Side-chain replacements in a nanobody against dTDP-4-dehydrorhamnose 3,5-epimerase

A tryptophan flanked by prolines marked the site on the target, dTDP-4-dehydrorhamnose 3,5-epimerase, where a 112-residue nanobody was modelled. All structures were computed, and every effect came from comparing predicted interfaces, not from measurement.

Target sequence: MIFTATALEGVWIVDLDRREDERGYFARSYDAAEFAAHGLQPCDRQWSVSFNRLAGTLRGLHWQADPHQEAKLVRCTRGRVFDVAVDLRASSPTRGQHVAVELSATTGRALYIPPGCAHGFQTLEADSELLYGISPEYVGGAARGVRFDDRRLAIPWPLPPVALSPRDLDLPEWQP

Starting nanobody: EVQLVESGGGLVQAGGSLRLSCVASGIKRSREWQAWYRQPPGNERDWVATIHRSSTAYADSVKGRFTVSRDNAKNTLYLQMNSLEPEDTATYYCWDFDDRIWGQGTLVTVSS

Here is the predicted structure of the unmutated complex.
Amino acid sequence: MIFTATALEGVWIVDLDRREDERGYFARSYDAAEFAAHGLQPCDRQWSVSFNRLAGTLRGLHWQADPHQEAKLVRCTRGRVFDVAVDLRASSPTRGQHVAVELSATTGRALYIPPGCAHGFQTLEADSELLYGISPEYVGGAARGVRFDDRRLAIPWPLPPVALSPRDLDLPEWQP
Amino acid sequence: EVQLVESGGGLVQAGGSLRLSCVASGIKRSREWQAWYRQPPGNERDWVATIHRSSTAYADSVKGRFTVSRDNAKNTLYLQMNSLEPEDTATYYCWDFDDRIWGQGTLVTVSS
């Protein structure tokens, strides 16, 4: 795997190290030893699929509260998405800032999101799918969120939002 | 009634530059969240760039070559396009997330 640091401490772009031949390629998409070598928390407790029929579908912004804060490894397996990590860590010099990365099935690019950051995405194509791993596991009572359109976070979403859930529409503005 | 009018399109050689403008009139509220899209001939409208307050994002195909900016005093959204390529040929549209309206478009043609 190829790791590229972002402007947010502990948020990494994770690219495939492809071994190509005439049939296509092979690449390891997750390796616990490589994560440990970069000081990253594992993302192997639960794997989930998010399939989204409409372009412009927006989900987020989500995290789990202490002590259930999770790391995520997010990859697009169909189509394309605009994927966002938001730094909510109270002591971080980048608190309230975000990183946005295009993820696609073509590139196989992933985003690693450490504990203390929120996650959201918007699909750029119809029938876009994310595969993501988390550690530790999801705890429903610990689920937290902030509005996708929070004016202080000012995330530059690319498309008019569609298919927002009632739950995501009811999330509060960010209260730092 | 809010209206958006794009301008600055035209014919340019590959490697050249253009700056597009989108002027808003009939303003009813602050403009903080706007985007540029383009429609190549015979194709669907594609996202180019978004600005939300001071935050910007770009499609991978234009990253490093295009810059979105805004002058709120003039109610004008800009797209600075550098290192233009023939595949940048399209009608360019502005979109306003606050008022949910489109401009009429301005044609950019990039010749080799």

Numbering ran sequentially along each chain, not by an antibody scheme. The nanobody lay along the target loop around Trp157, with CDR1 near Asp149 and Arg151, CDR2 along Ala154 to Trp157, and CDR3 over Leu159 to Pro161. Each candidate was made from the baseline, the best design up to that point, and compared with it. Below, replaced residues always belong to the binder and their contact partners to the target.

Candidate 1 combined Thr50Phe and Arg53Tyr in CDR2. Thr50 had rested against Pro156 and Trp157, hydrogen bonding to the Trp157 backbone, while Arg53 had touched Ala154 and bonded to the Arg151 backbone despite the like charge. The variant was predicted to be far less able to bind. It could not be placed reliably on the target, possibly because a phenyl ring crowded the space that threonine had filled.

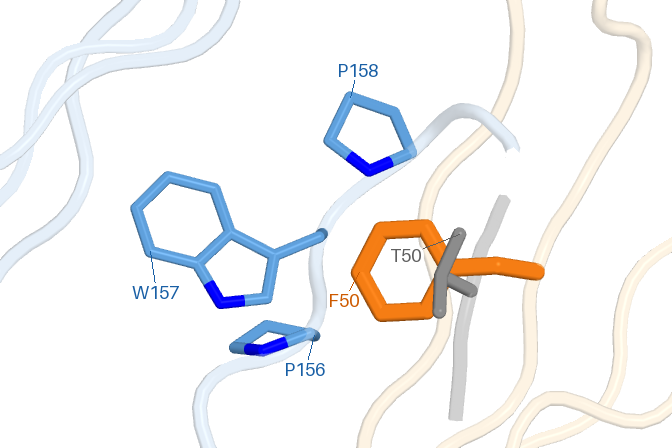
Thr50Phe beside target Pro156, Trp157 and Pro158, with the old side chain gray, the new one orange and the target blue. Only one of the repeated predictions is pictured each time, with dashes for its possible hydrogen bonds; a bond that most other predictions lack is treated as absent in the text.

Candidate 2 carried Thr50Gly, His52Tyr and Ser55Arg. Like Thr50, the other two residues had touched Pro156 and hydrogen bonded to target backbone, His52 at Ile155 and Ser55 at Ala154. This binder was predicted to stick much worse than the baseline. No dependable complex emerged, perhaps because so much of the bonding along the loop was disturbed at once.

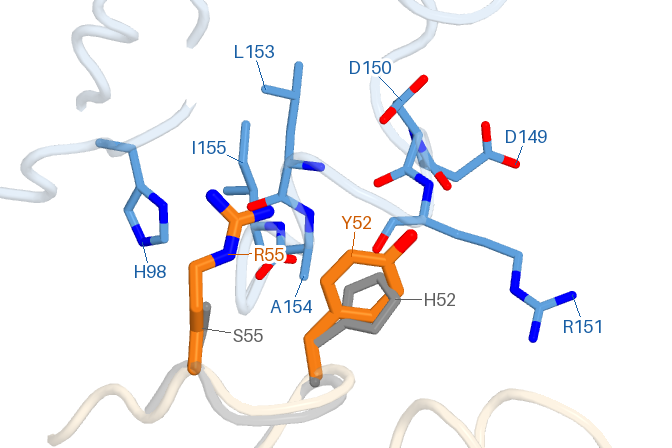
His52Tyr and Ser55Arg, overlaid on the earlier pose, near target His98, Arg151, Ala154 and Ile155.

Candidate 3 paired Ser55Gly, at the contact with Ala154 and Pro156, with Trp95Tyr in CDR3, where the indole had lain against Pro160. With both introduced, the modelled complex was about as tight as before, and the baseline was kept. The nanobody sat differently, however: Gly55 had no lasting partner, and Tyr95 bonded to Arg147 and touched Leu169. The tie therefore said little about either replacement in the original arrangement.

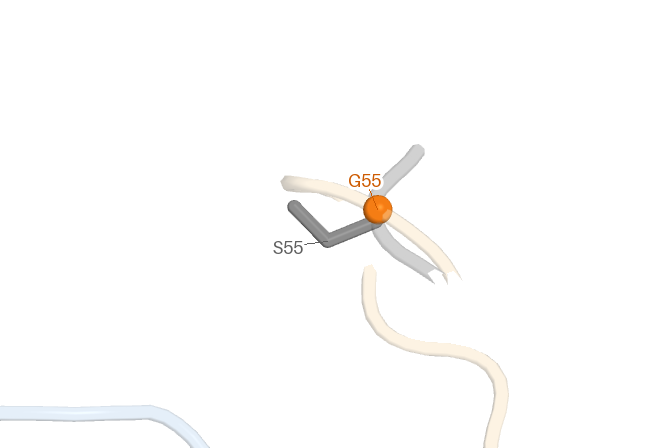
Ser55Gly, with the old binder overlaid on the new pose and no target residue near enough to draw.

Candidate 4 introduced Arg53Ser and Ala57Gln. Arg53 had met Arg151 and Ala154, and the methyl of Ala57 in CDR2 had nestled against Phe82 and Pro156. One would expect this variant to bind far more weakly than the baseline. Its position was uncertain. A long polar glutamine may have suited those nonpolar rings poorly, although the serine could also have contributed.

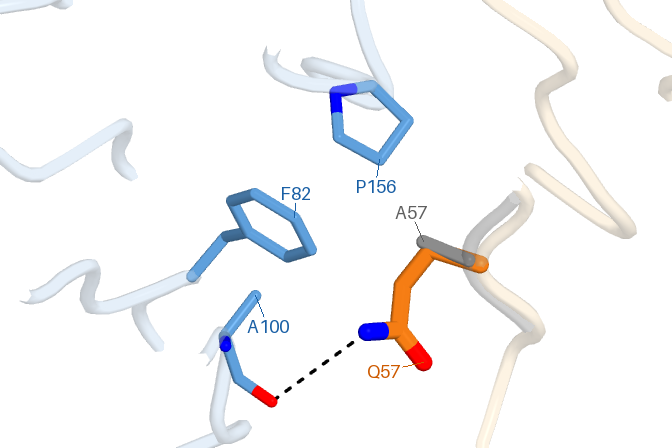
Ala57Gln near target Phe82, Ala100 and Pro156.

Candidate 5 joined Arg53Lys, beside Arg151 and Ala154, with Phe97Tyr, whose CDR3 ring had covered Leu159, Pro160 and Pro161. The pair was predicted to leave the binder less able to bind. Lys53 kept the packing and backbone bond of arginine, and Tyr97 kept its packing while adding hydrogen bonds to the backbone from Trp157 to Leu159. These contacts did not explain the decline.

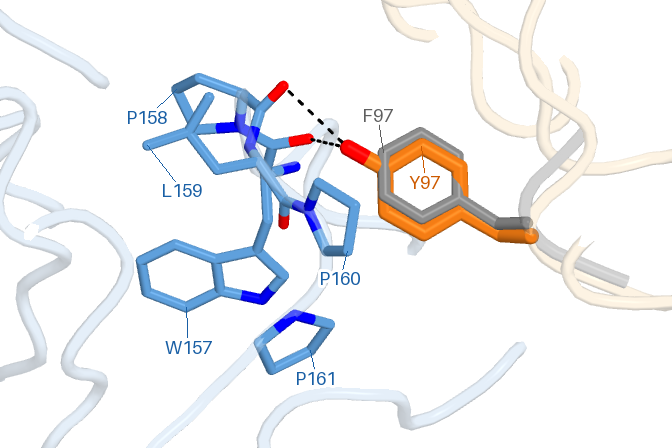
Phe97Tyr along target Trp157 to Pro161.

Candidate 6 comprised Glu32Gln, Thr50Tyr and Phe97Leu. Glu32 in CDR1 had formed a salt bridge with Arg151, Thr50 had bonded to Trp157, and Phe97 had covered Leu159 to Pro161. The binder bearing them was predicted to stick far worse and found no well-defined position. The lost charge, the bulk at 50 and the missing ring at 97 were all plausible causes.

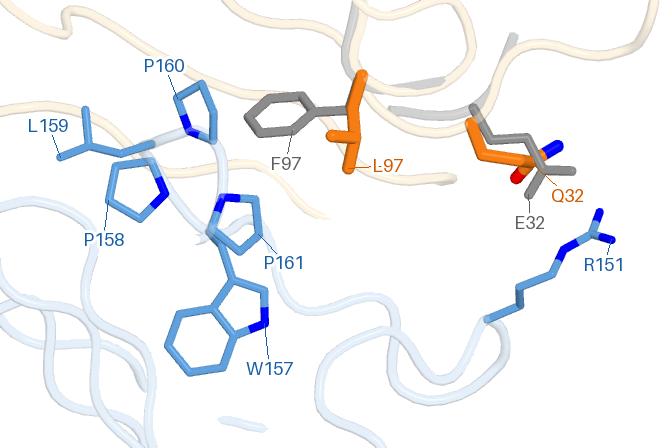
Phe97Leu and Glu32Gln, overlaid on the earlier pose, with target Arg151 and Trp157 to Pro161.

Candidate 7 combined Glu32Pro and Ser55Gly, replacing the salt-bridge partner of Arg151 and a hydrogen-bond partner of Ala154. When they were introduced, the computed complex was much weaker, and its geometry was unreliable. Giving up both polar contacts may have been too costly, particularly without the Tyr95 that had accompanied Gly55 in candidate 3.

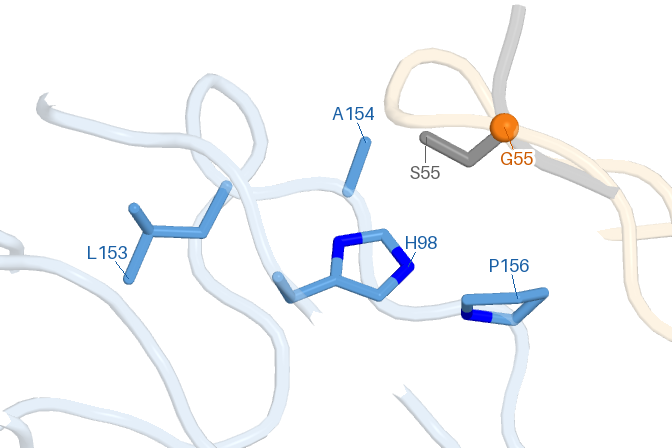
Ser55Gly, overlaid on the earlier pose, near target His98, Leu153, Ala154 and Pro156.

Candidate 8 carried Arg31Ser and Ser55Asn. Arg31 in CDR1 had no persistent partner, whereas Ser55 had bonded to Ala154 and touched Pro156. One would expect this variant to bind more tightly, and it became the baseline. Asn55 kept the serine's contacts, added a bond to the Leu153 backbone and reached His98. Ser31 made no stable contact, and binder Arg53 stopped packing against Arg151. The longer reach of the amide was the likeliest benefit, though removing a positive charge may also have helped.

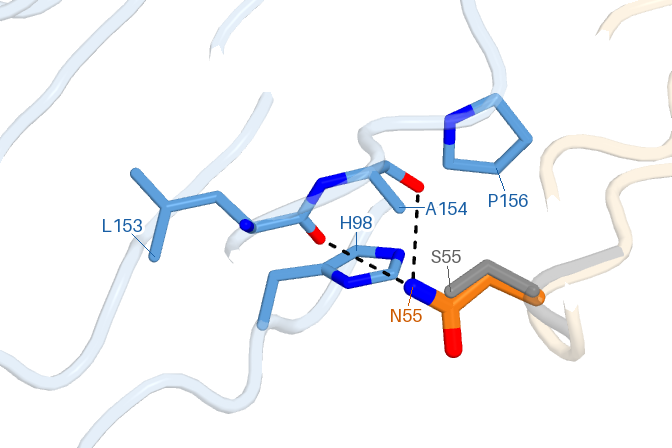
Ser55Asn with target His98, Leu153, Ala154 and Pro156.

Candidate 9 introduced Thr50Met, Ala57Leu and Trp95Met, at positions that had faced Pro156 and Trp157, Phe82 and Pro156, and Pro160, respectively. The variant was predicted to be much less able to bind. No convincing arrangement was found. Although the site was largely nonpolar, larger hydrophobic groups at 50 and 57 may have lacked room around Pro156.

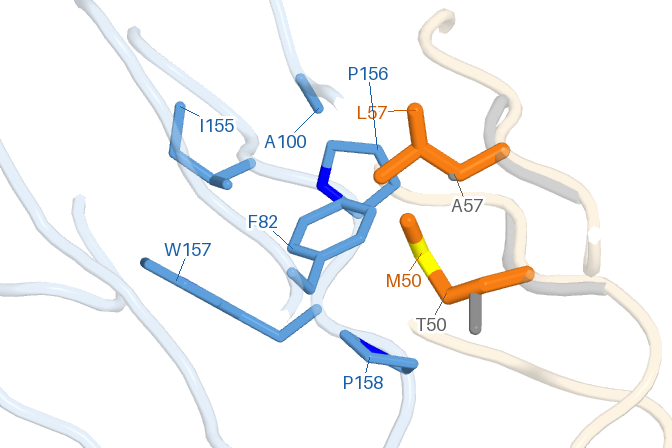
Thr50Met and Ala57Leu, overlaid on the earlier pose, near target Phe82 and Ile155 to Pro158.

Candidate 10 comprised Trp33Lys, His52Ala and Arg53Asn. Trp33 in CDR1 had leaned on Asp149 and Trp157, His52 had spanned Ala154 to Pro156, and Arg53 had touched Ala154 and bonded to Arg151. This binder was predicted to stick about as well as the baseline and was not adopted. Lys33 lay against Pro156 and Trp157, Ala52 lost the Ile155 contacts, and Asn53 preserved those of arginine. Losses and gains may have offset each other.

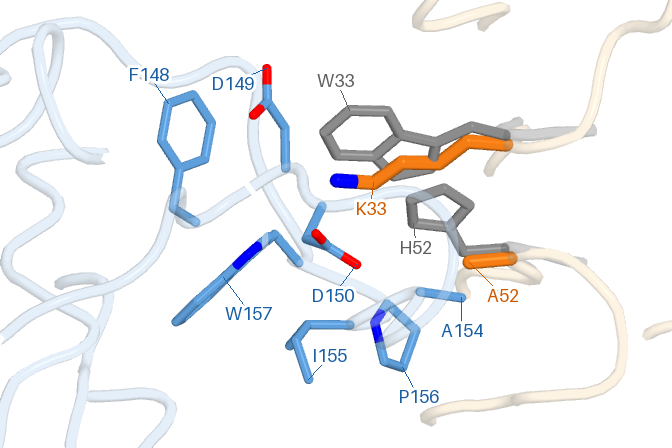
His52Ala and Trp33Lys near target Asp149 and Ala154 to Trp157.

Candidate 11 paired His52Ala, at the bond to the Ile155 backbone, with Asp98Glu, at a CDR3 position then lacking a regular partner. With these introduced, the predicted complex was weaker. Glu98 gained a salt bridge with Arg151, but Ala52 again touched only Ala154 and Pro156. Losing the histidine's bond may have outweighed the new bridge, in which case other replacements had compensated in candidate 10.

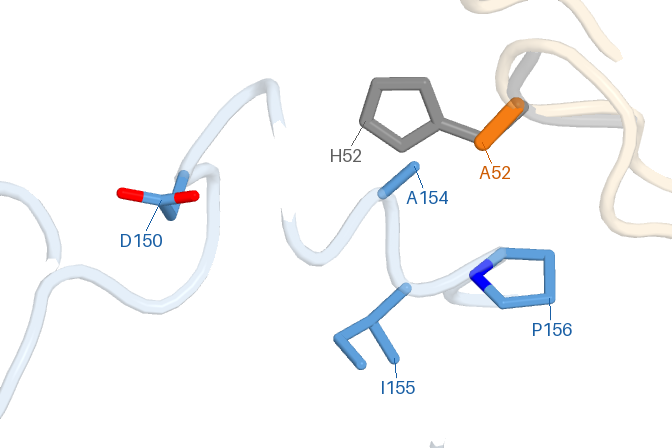
His52Ala with target Asp150, Ala154, Ile155 and Pro156.

Candidate 12 carried His52Arg, Asn55Val and Thr56Asp in CDR2. His52 had bonded to Ile155, Asn55 had bonded to Leu153 and Ala154, and Thr56 had only grazed Pro156. One would expect far weaker binding than with the baseline. The placement was too uncertain to read contacts. A valine side chain cannot hydrogen bond, and arginine may have been too long for position 52.

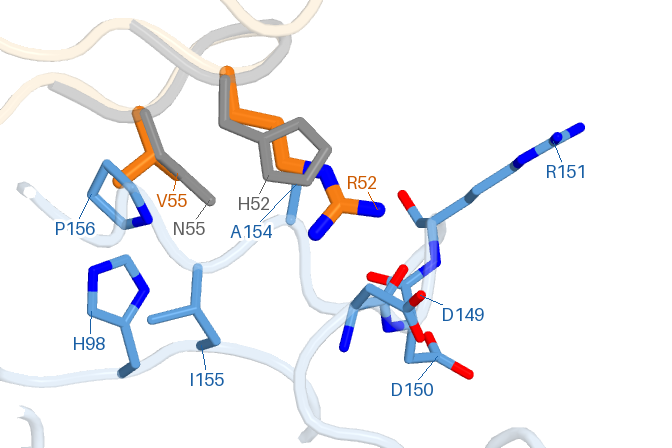
His52Arg and Asn55Val, overlaid on the earlier pose, near target His98, Arg151 and Ala154 to Pro156.

Candidate 13 combined Glu32Pro, Arg53Asn and Arg100Lys. In this baseline, neither Glu32 nor Arg100 in CDR3 engaged the target consistently, while Arg53 had bonded to Arg151 and touched Ala154. The variant was predicted to be far better able to bind and became the baseline. Pro32 and Lys100 had no stable partners and Asn53 merely brushed Ala154, so their direct contacts did not explain the gain. Proline may have stiffened CDR1, and asparagine removed a positive charge near Arg151. Unlike in candidate 7, proline displaced no salt bridge, and Asn55 was present.

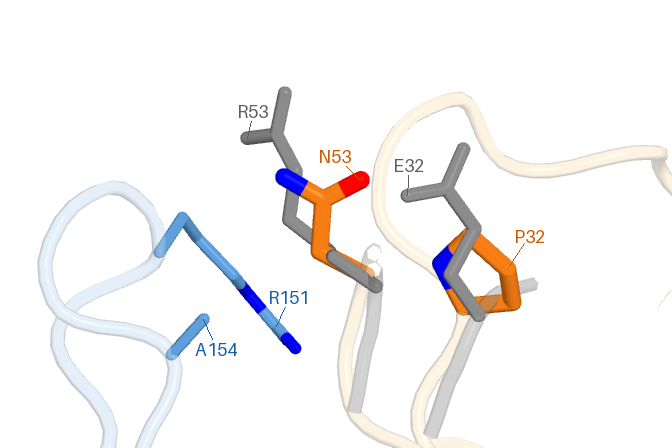
Arg53Asn and Glu32Pro with target Arg151 and Ala154.

Candidate 14 introduced Asn55His and Thr56Phe. Asn55 had bonded to Leu153 and Ala154 while touching His98 and Pro156, and Thr56 had skimmed Pro156. The binder bearing them was predicted to stick much worse. It shifted on the target, with His55 against His98, Ala154 and Pro156 but without the backbone bonds, and Phe56 still hardly engaged. Packing at 55 apparently could not substitute for hydrogen bonding.

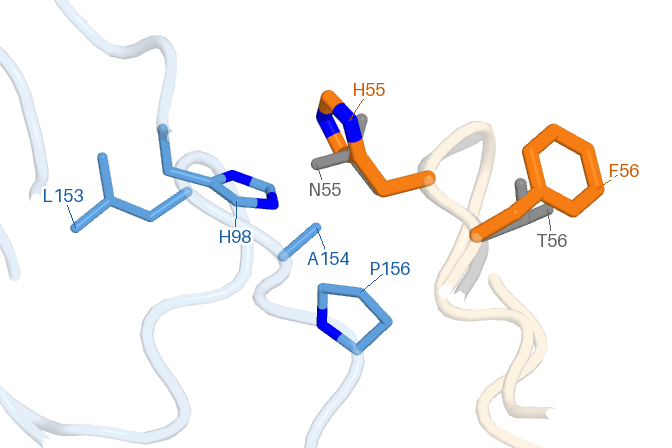
Asn55His and Thr56Phe near target His98, Leu153, Ala154 and Pro156.

Candidate 15 comprised Thr50Phe, Asn55Phe and Trp95Met, replacing the residues that had bonded to Trp157, bonded to Leu153 and Ala154, and covered Pro160. When they were introduced, the modelled complex was far weaker and had no trustworthy geometry. Bulky rings at 50 and 55 probably kept CDR2 from approaching the target backbone, although Met95 may have shared the blame.

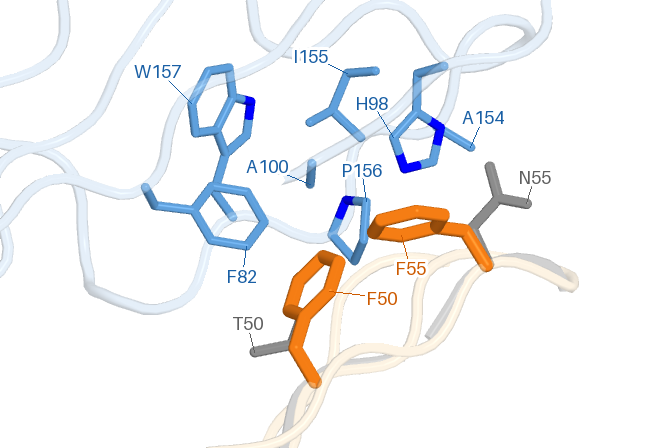
Thr50Phe and Asn55Phe, overlaid on the earlier pose, near target Phe82, His98 and Ala154 to Trp157.

Candidate 16 paired Ala57Asn with Asp98Ser. Ala57 had touched Phe82 and Pro156, and Asp98 had by now formed a salt bridge with Arg151. One would expect this variant to bind much more weakly. Asn57 met the same rings and Ser98 lost the bridge, although binder Asn53 gained a bond to the Arg151 backbone and closer contact with Ala154. The missing charge, a polar amide against nonpolar rings, or both could have been responsible.

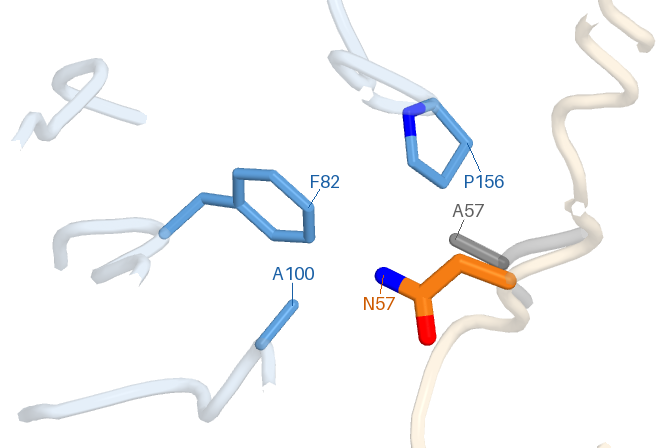
Ala57Asn near target Phe82, Ala100 and Pro156.

Candidate 17 carried Lys28Thr, Asn53Arg and Asn55Ser. Lys28 in CDR1 had no steady partner, Asn53 had brushed Ala154, and Asn55 had reached from His98 and Leu153 to Ala154 and Pro156. The variant was predicted to be far less able to bind. Thr28 stayed unengaged, Arg53 returned to Arg151 and Ala154, and Ser55 lost His98 and Leu153. This suggested that at least one asparagine mattered, without separating them or excluding an effect at 28.

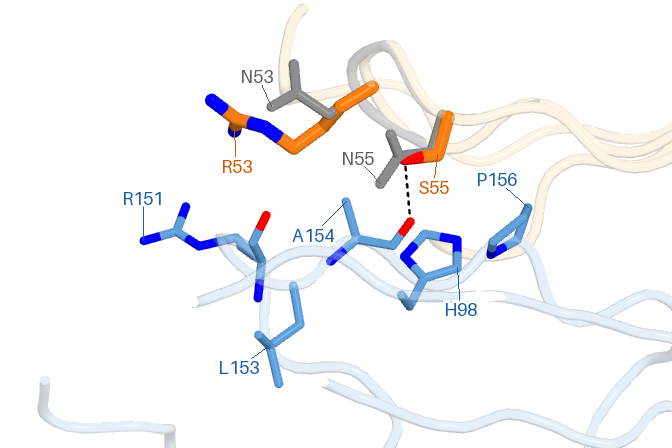
Asn55Ser and Asn53Arg with target His98, Arg151, Leu153, Ala154 and Pro156.

The best design overall was candidate 13, which carried Arg31Ser, Glu32Pro, Arg53Asn, Ser55Asn and Arg100Lys. It was predicted to bind far better than the starting nanobody, through a confidently modelled interface.

Final nanobody: EVQLVESGGGLVQAGGSLRLSCVASGIKRSSPWQAWYRQPPGNERDWVATIHNSNTAYADSVKGRFTVSRDNAKNTLYLQMNSLEPEDTATYYCWDFDDKIWGQGTLVTVSS

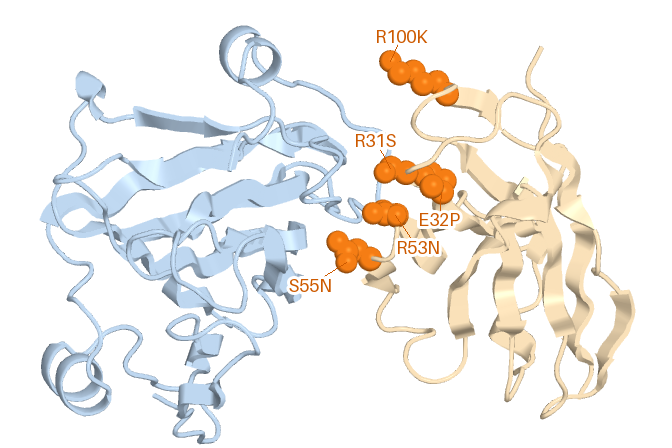
The whole final complex, with the target pale blue, the binder pale orange and side chains that differ from the start as orange spheres.

No replacement was tested alone, so the preferences remained inferences. The predictions favored compact polar side chains reading the target's loop backbone: binder Thr50 at Trp157, His52 at Ile155, and Asn55 at Leu153 and Ala154. They also favored a small nonpolar Ala57 against target Phe82 and Pro156. Aromatic residues completed the surface, with binder Trp33 on target Phe148, Asp149 and Trp157, framework Tyr37 and Trp47 at Pro158, and Trp95 and Phe97 over Leu159 to Pro161, although Trp33 was replaced once without net predicted loss. Around target Arg151, the favored binder offered acidic Asp98, small Ser31 and neutral Asn53, with proline at 32. The predictions argued against replacing binder Thr50, enlarging Ala57, putting rings or nonpolar groups at 55, and restoring a positive charge at 53.